Minibinder design against the transport-associated OB type 2 domain-containing protein

The target was the transport-associated OB type 2 domain-containing protein from Pseudomonadota.

Target sequence: MDEPLGALDKNLRLELQAEIHHLQRRTGVPTLYVTHDQEEALYLSHRIALCNLGRIVALGTPEALYREPPNRWAAQFLGDANVLPVSAWRDLGDGTVAADSSGGAVLRARNPHGLRNGSRAVLILRPEDCRLYEQPQAAGASLPVRLEHRHFLGARQRLELRLADGQALQASLSGSLPAPAADSPLHLGWSELAPLLVEDL

Starting binder sequence: MKKEELKKLLQEVLDELEDIEDDDIIALVMPKEEVEDLAPFKAYIDLEERTVKVEEVEDEDNPPPLIIRALKKKN

Predicted starting complex, target first:
Amino acid sequence: MDEPLGALDKNLRLELQAEIHHLQRRTGVPTLYVTHDQEEALYLSHRIALCNLGRIVALGTPEALYREPPNRWAAQFLGDANVLPVSAWRDLGDGTVAADSSGGAVLRARNPHGLRNGSRAVLILRPEDCRLYEQPQAAGASLPVRLEHRHFLGARQRLELRLADGQALQASLSGSLPAPAADSPLHLGWSELAPLLVEDL
Amino acid sequence: MKKEELKKLLQEVLDELEDIEDDDIIALVMPKEEVEDLAPFKAYIDLEERTVKVEEVEDEDNPPPLIIRALKKKN
């Protein structure tokens, strides 16, 4: 069931993509289409409208929606995401916040949607924005972790990591980087201001 | 999803997109089960009137993909 349906679905998606490209070249008019394939929509589209339960959740460019989704559902729908709990946050006056997360960590994060205290919120951290270090980084820029599993995927390697409070996280690193030593002290950092505060919807 | 619900969603997308270029590709993206509920429909956008029309697909054995096109303003 899975493999035959997967192969058929792949061929159908390639036909749809080709049809859209042919129509666009022949007619010179904008095309709107409906899909459940968020990866292909990110690749193919100039604009995306995310819909859930019969409602428009967000509208924007692929990059804007992927980098600054409005809530947890949108973040997880568009791609892999680590979700860190948040109990409170403080505005730092520059578009970022200091967020109290589980395990007593205080993390610096972006707040581009201007979420106010009183909302239920989480931090979103994309696995591909993660970095690993043998030393802690600046305050609010890393978390101590241990490596539980490593999967080599070729161009990427995927790491399953664990916080001291038991929460699982994932990192996606270049496959060209050496495997981290499993018994080393490790610290999960990230690209500049990768954590994103979003509503927990 | 019923025909009127799809029309309403597409109208909302159209209403929020003011600067549509001739070569724009716009995706309405939703969970798989919601797309499967839409399979029997075909839709059209009229950019001059900024309206959406939705029609049922009569050939249910071989339905076309749900692709929605804008019509150019006639000179």

All structures and binding effects described here were computed rather than measured.

Trial 1 changed binder Met30 to Lys, Glu34 to Ala, Ile68 to Met and Arg69 to Trp. On the target, these side chains had touched Val34 and Cys51, Asn52 and Leu53, Leu32, and Leu23, respectively. The mutations appeared highly detrimental to predicted binding. Lys30 lost target Cys51, and Ala34 could not hydrogen-bond to the backbone of target Leu53. That lost bond and a charge on a nonpolar patch were both plausible causes.

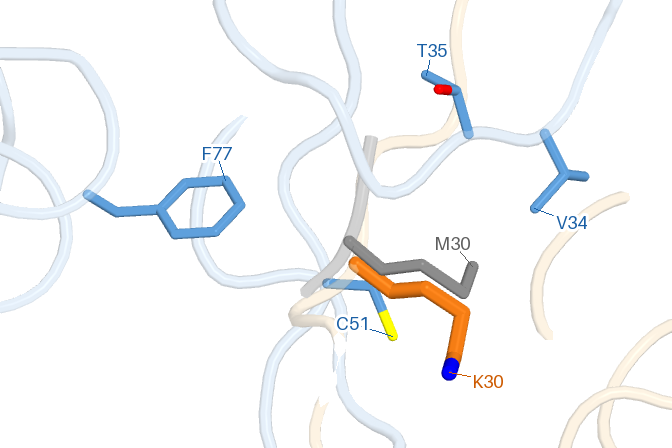
Binder Met30 to Lys near target Val34 and Cys51, with the old side chain gray, the new one orange and target residues blue. The close-ups each come from a single predicted structure, whose polar contacts are dashed; the text counts only contacts that most of the models share.

Trial 2 changed binder Asp22 to His, Pro31 to Lys and Val35 to Ile. Asp22 had grazed the target loop around Gly28, Pro31 had rested on target Trp73 and Phe77, and Val35 on target His36. After these mutations, the binder was predicted to bind about as before, and the incumbent stayed. Lys31 only brushed the aromatic pair, while Ile35 added target Val34 and Thr35, so gains may have offset losses.

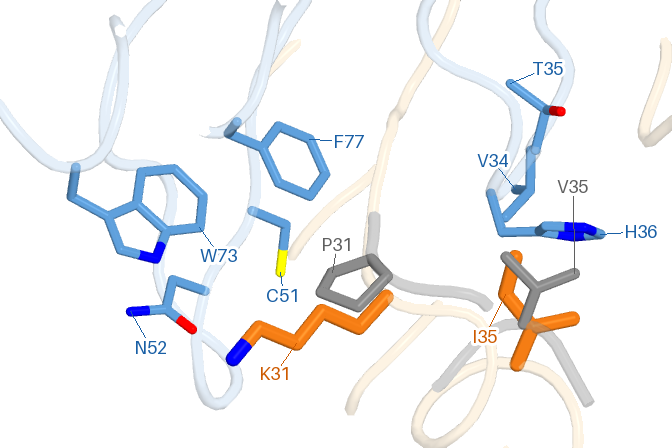
Binder Pro31 to Lys and Val35 to Ile near target His36, Trp73 and Phe77.

Trial 3 changed binder Glu21 to Phe, Ala27 to Leu, Ala70 to Ile and Lys72 to Arg. Ala27, in the first strand, had touched target Tyr33, and the others lay by target Val29 or Pro30. This variant bound worse in the predictions and was dropped. Leu27 reached target Thr35, Ala41 and Ser45, but Ile70 lost a backbone hydrogen bond to target Pro30 and binder Ile25 lost some packing. Those losses may have outweighed the gains.

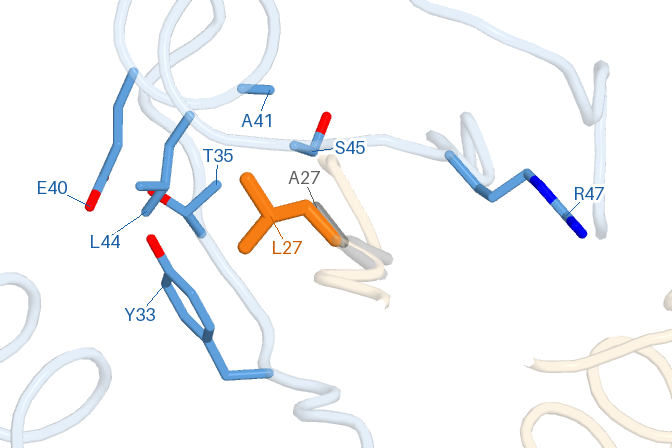
Binder Ala27 to Leu near target Tyr33, Ala41 and Ser45.

Trial 4 changed binder Glu12 to Asp, Ala27 to Gly, Val29 to Leu and Lys72 to Arg. Val29, also in the first strand, had sat against target Thr35, Gln38, Ile48 and Phe77, and the others by target Ile56, Tyr33 and Val29, respectively. Carrying these mutations, the modelled complex appeared more stable, and the variant became the incumbent. Leu29 additionally reached target His36, Ala41 and Leu50, while Gly27 kept its backbone pairing. Fuller packing by leucine was a likely contributor, although it was not tested alone.

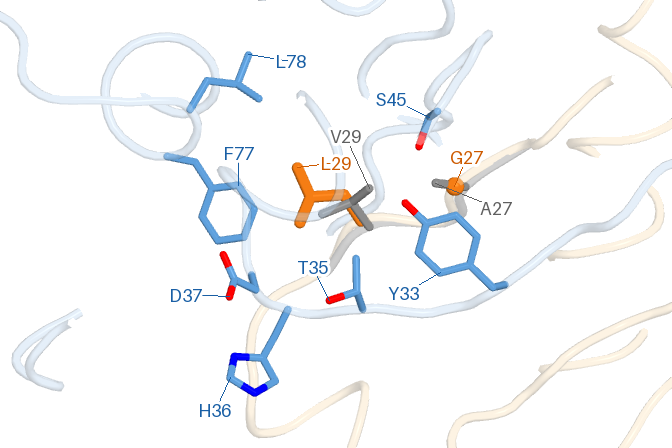
Binder Val29 to Leu and Ala27 to Gly near target Tyr33, Thr35, His36 and Phe77.

Trial 5 changed binder Leu17 to Trp, Gly27 to Leu and Pro31 to Trp. Leu17 had touched target Arg47 and Leu59, Gly27 had paired with target Arg47 and Ala49, and Pro31 had met target Asn52, Trp73 and Phe77. Relative to the incumbent, predicted affinity was sharply lowered. Trp31 gained a hydrogen bond to target Asn52, but Trp17 lost target Leu59 and binder Val13 lost target Ala49. The combined bulk may have disturbed the fit.

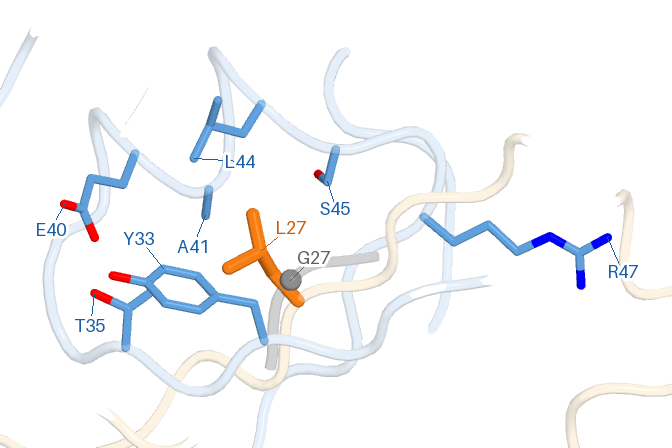
Binder Gly27 to Leu near target Tyr33, Thr35, Ala41 and Ser45.

Trial 6 changed binder Asp12 to Glu, Ile26 to Ala and Glu34 to Ser. Asp12 had grazed target Ile56, Ile26 had covered target Leu32, and Glu34 had engaged target Asn52 and Leu53. The set appeared detrimental to predicted binding. Ala26 kept its backbone bonds but lost the packing, and Ser34 made no lasting contact. Both side chains were probably too short.

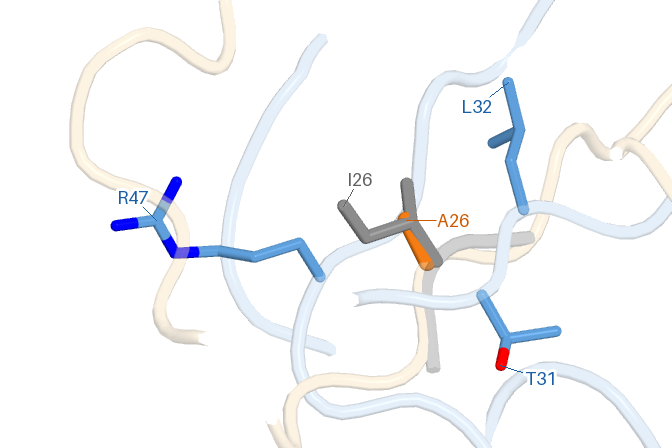
Binder Ile26 to Ala near target Thr31, Leu32 and Arg47.

Trial 7 changed binder Asp19 to Tyr, Asp22 to Val and Ile45 to Lys. Asp19 had made a backbone hydrogen bond to target Arg47, while Asp22 had skimmed the target's Gly28 loop and Ile45 its Leu32. After these mutations, the binder was expected to bind far more loosely. The mutated loop positions kept their contacts, but Lys45 left the target, and binder Leu47 and Ala70 lost interactions with target Pro30. A charge in the second strand may have unsettled nearby nonpolar packing.

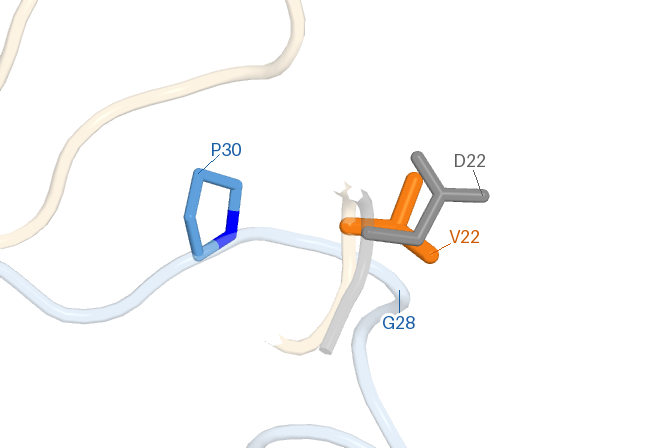
Binder Asp22 to Val near target Gly28 and Pro30.

Trial 8 changed binder Leu28 to Ile, Lys32 to Glu and Ala70 to Val. Leu28 had lain on target Leu32 and Val34, Lys32 on target His36, and Ala70 on target Pro30. This variant came out as the better predicted binder and replaced the incumbent. Ile28 kept its backbone pairing and target Val34, Glu32 stayed on target His36, and Val70 added target Val29 while losing a backbone bond. The preference of beta-branched residues for strands may have helped, as the contacts showed little net gain.

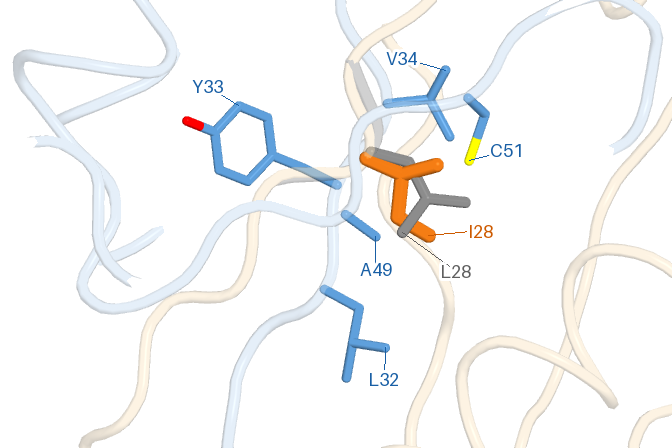
Binder Leu28 to Ile near target Leu32, Tyr33 and Val34.

Trial 9 changed binder Asp23 to Thr, Asp24 to Leu and Ile67 to Asn, all in loops. Both aspartates had made backbone hydrogen bonds to target Gln24, Asp24 had formed a salt bridge with target Arg47, and Ile67 had touched target Leu16 and Glu19. With these mutations, the modelled complex appeared much less stable than the incumbent. The binder shifted and all those interactions disappeared. Removing a paired charge and making a packing residue polar could each have contributed.

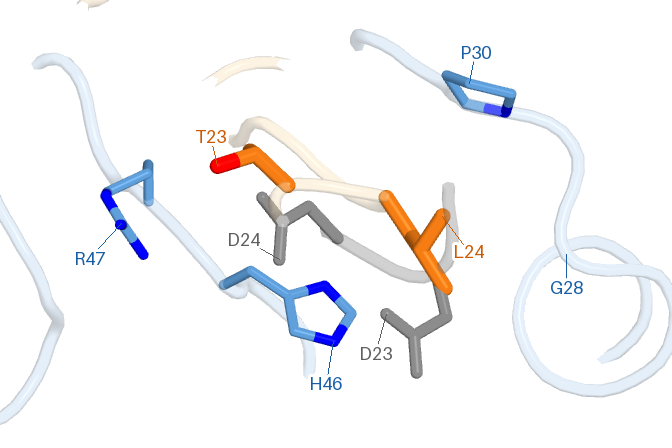
Binder Asp24 to Leu and Asp23 to Thr near target His46 and Arg47, with the old binder overlaid on the new pose.

Trial 10 changed binder Val13 to Ile, Pro63 to Arg and Pro65 to Ile. Val13, in the first helix, had touched target Ala49 and Ile56, while neither proline held a steady contact. Predicted affinity was neither clearly raised nor lowered, so the incumbent remained. Ile13 kept the same partners, Arg63 found none, and Ile65 reached target Glu3. These positions seemed tolerant.

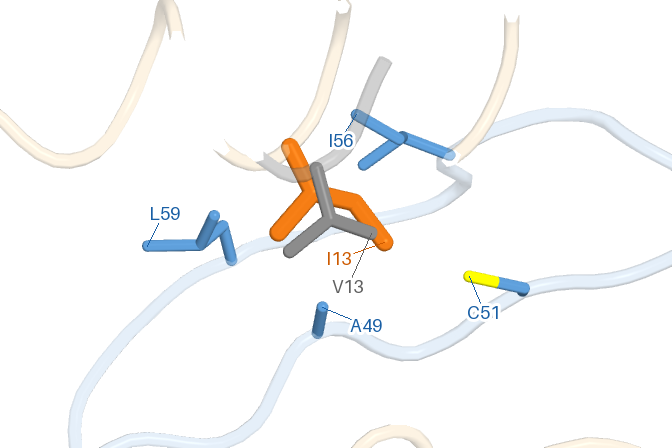
Binder Val13 to Ile near target Ala49 and Ile56.

Trial 11 changed binder Asp24 to Asn, Glu34 to Arg and Ile45 to Lys. Their target partners had included Arg47, Asn52 and Leu53, and, faintly, Leu32, respectively. The combination appeared severely detrimental to computed binding. Asn24 kept its backbone bonds but lost the salt bridge, and neither Arg34 nor Lys45 held the target. The lost acids probably mattered, but binder Leu47 again left target Pro30, so Lys45 was also suspect.

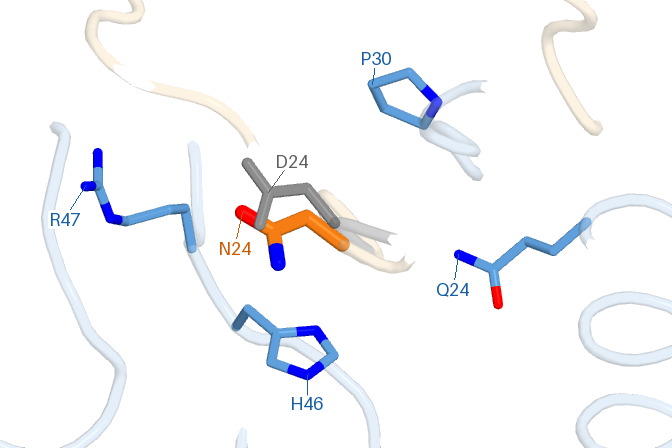
Binder Asp24 to Asn near target Gln24, His46 and Arg47.

Trial 12 changed binder Glu21 to Asp, Ile28 to Pro and Leu66 to Phe. Glu21 had grazed target Pro30, Ile28 had paired with the backbone of target Tyr33 and Thr35, and Leu66 with that of target Val34. Afterwards, the binder was predicted to bind much more loosely. Pro28 lost the bond to target Tyr33, and Phe66 only brushed target Val34. Proline has no amide hydrogen to donate, which probably weakened the strand pairing.

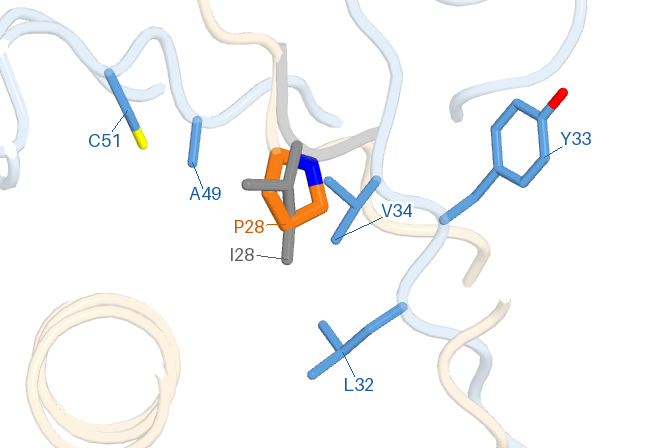
Binder Ile28 to Pro near target Leu32, Tyr33 and Val34.

Trial 13 changed binder Glu18 to Asp, Ile28 to Leu, Leu66 to Ile and Arg72 to Lys. Glu18 had skimmed target Arg47, Ile28 and Leu66 had shared target Val34, and Arg72 had touched target Val29. The verdict on this variant was weaker predicted binding. Most contacts survived and Leu28 added target Cys51, although binder Gly27 lost a hydrogen bond to target Ser45. The contacts offered no clear explanation.

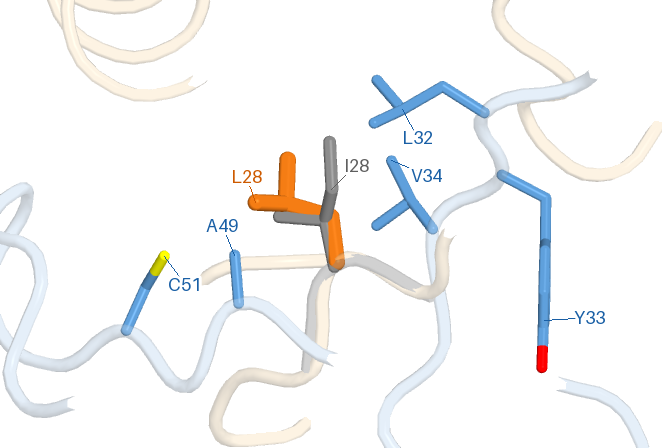
Binder Ile28 to Leu near target Val34 and Cys51.

Trial 14 changed binder Asp12 to Ile, Val13 to Leu, Glu18 to Tyr and Gly27 to Leu. The first two had lain by target Ile56 and Glu18 by target Arg47, while Gly27 had hydrogen-bonded to target Ser45, Arg47 and Ala49. Carrying these mutations, the modelled complex appeared about as stable as the incumbent, which was kept. Leu27 packed against target Tyr33 and Ala41, among others, while binder Ile25 lost target Tyr33. Leucine could evidently fit here, which argued against blaming it alone for trials 3 and 5.

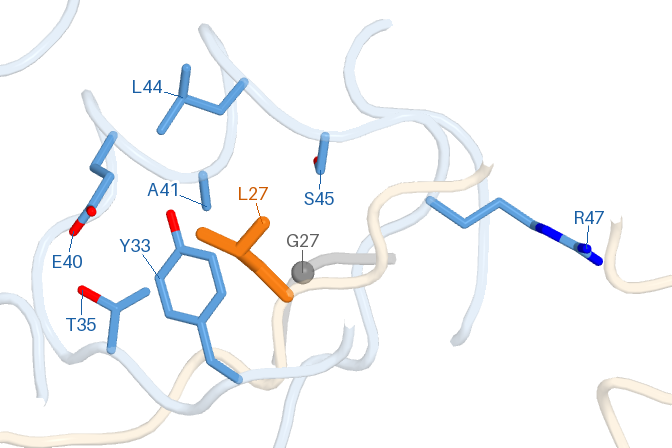
Binder Gly27 to Leu near target Tyr33, Glu40, Ala41 and Ser45.

Trial 15 changed binder Asp23 to Ser, Ile28 to Gln and Leu66 to Met. Asp23 had bonded to target Gln24, and the other two had covered target Val34. Relative to the incumbent, computed affinity fell steeply. Gln28 stayed paired, but Met66 lost its backbone bond, binder positions 23 and 24 lost their bonds to target Gln24, and binder Ile67 left target Leu16 and Glu19. A polar amide probably suited the nonpolar surface poorly, though the loop losses may have mattered as much.

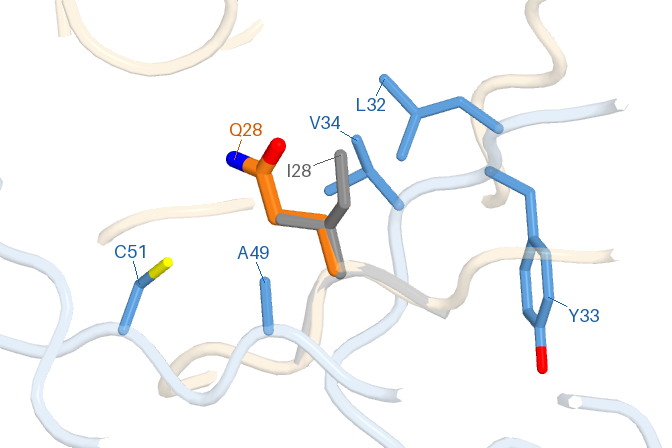
Binder Ile28 to Gln near target Val34 and Cys51.

Trial 16 changed binder Val13 to Leu, Ile26 to Ser, Met30 to Phe and Leu66 to Met. On the target, they had touched Ala49 and Ile56, Leu32, Val34 and Cys51, and Val34, respectively. The mutations appeared detrimental to predicted binding. Ser26 lost its packing against target Leu32, whereas the other three kept their partners. As in trial 6, a small residue at binder position 26 was a plausible but unisolated cause.

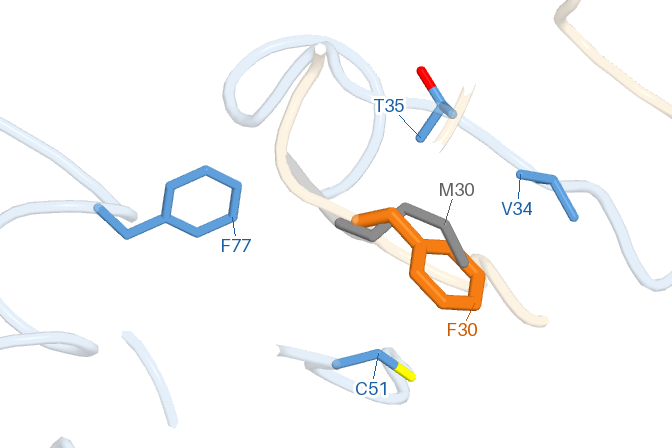
Binder Met30 to Phe near target Val34, Cys51 and Phe77.

The best design overall came from trial 8 and was predicted to bind better than the start, with a confidently modelled interface. It carried Glu12 to Asp, Ala27 to Gly, Leu28 to Ile, Val29 to Leu, Lys32 to Glu, Ala70 to Val and Lys72 to Arg.

Final binder sequence: MKKEELKKLLQDVLDELEDIEDDDIIGILMPEEEVEDLAPFKAYIDLEERTVKVEEVEDEDNPPPLIIRVLRKKN

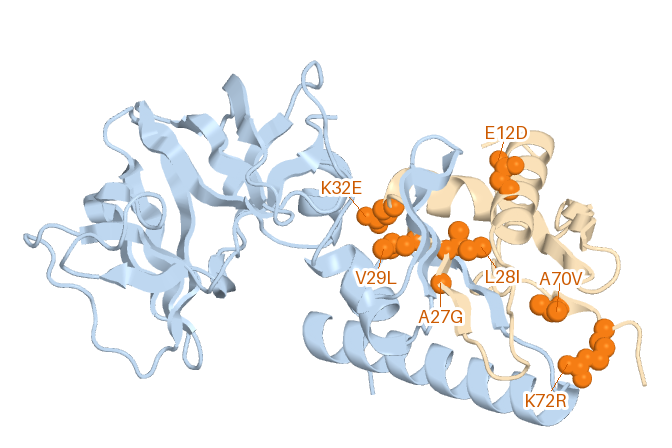
The final complex, with the target pale blue, the binder pale orange and side chains that differ from the start as orange spheres.

The predictions favored a binder whose residues 24 to 30 paired backbone to backbone between the target's Thr31 to Thr35 and His46 to Cys51 segments. The preferred side chains there were mostly nonpolar: Ile26 on target Leu32, Ile28 on target Val34, Leu29 reaching target Ile48, Leu50 and Phe77, and Met30 on target Val34 and Cys51. Glycine sufficed at binder position 27. Around this core, they favored Asp24 facing target Arg47, Glu34 reaching the backbone of target Leu53, and aliphatic residues at binder positions 13, 17, 45, 66, 67 and 70.

The predictions disfavored binders with proline or glutamine at 28, small residues at 26, lysine at 30 or 45, asparagine at 67, tryptophans at 17 and 31, or no acid at 24 or 34. Because every trial combined mutations, each of these preferences remained an inference.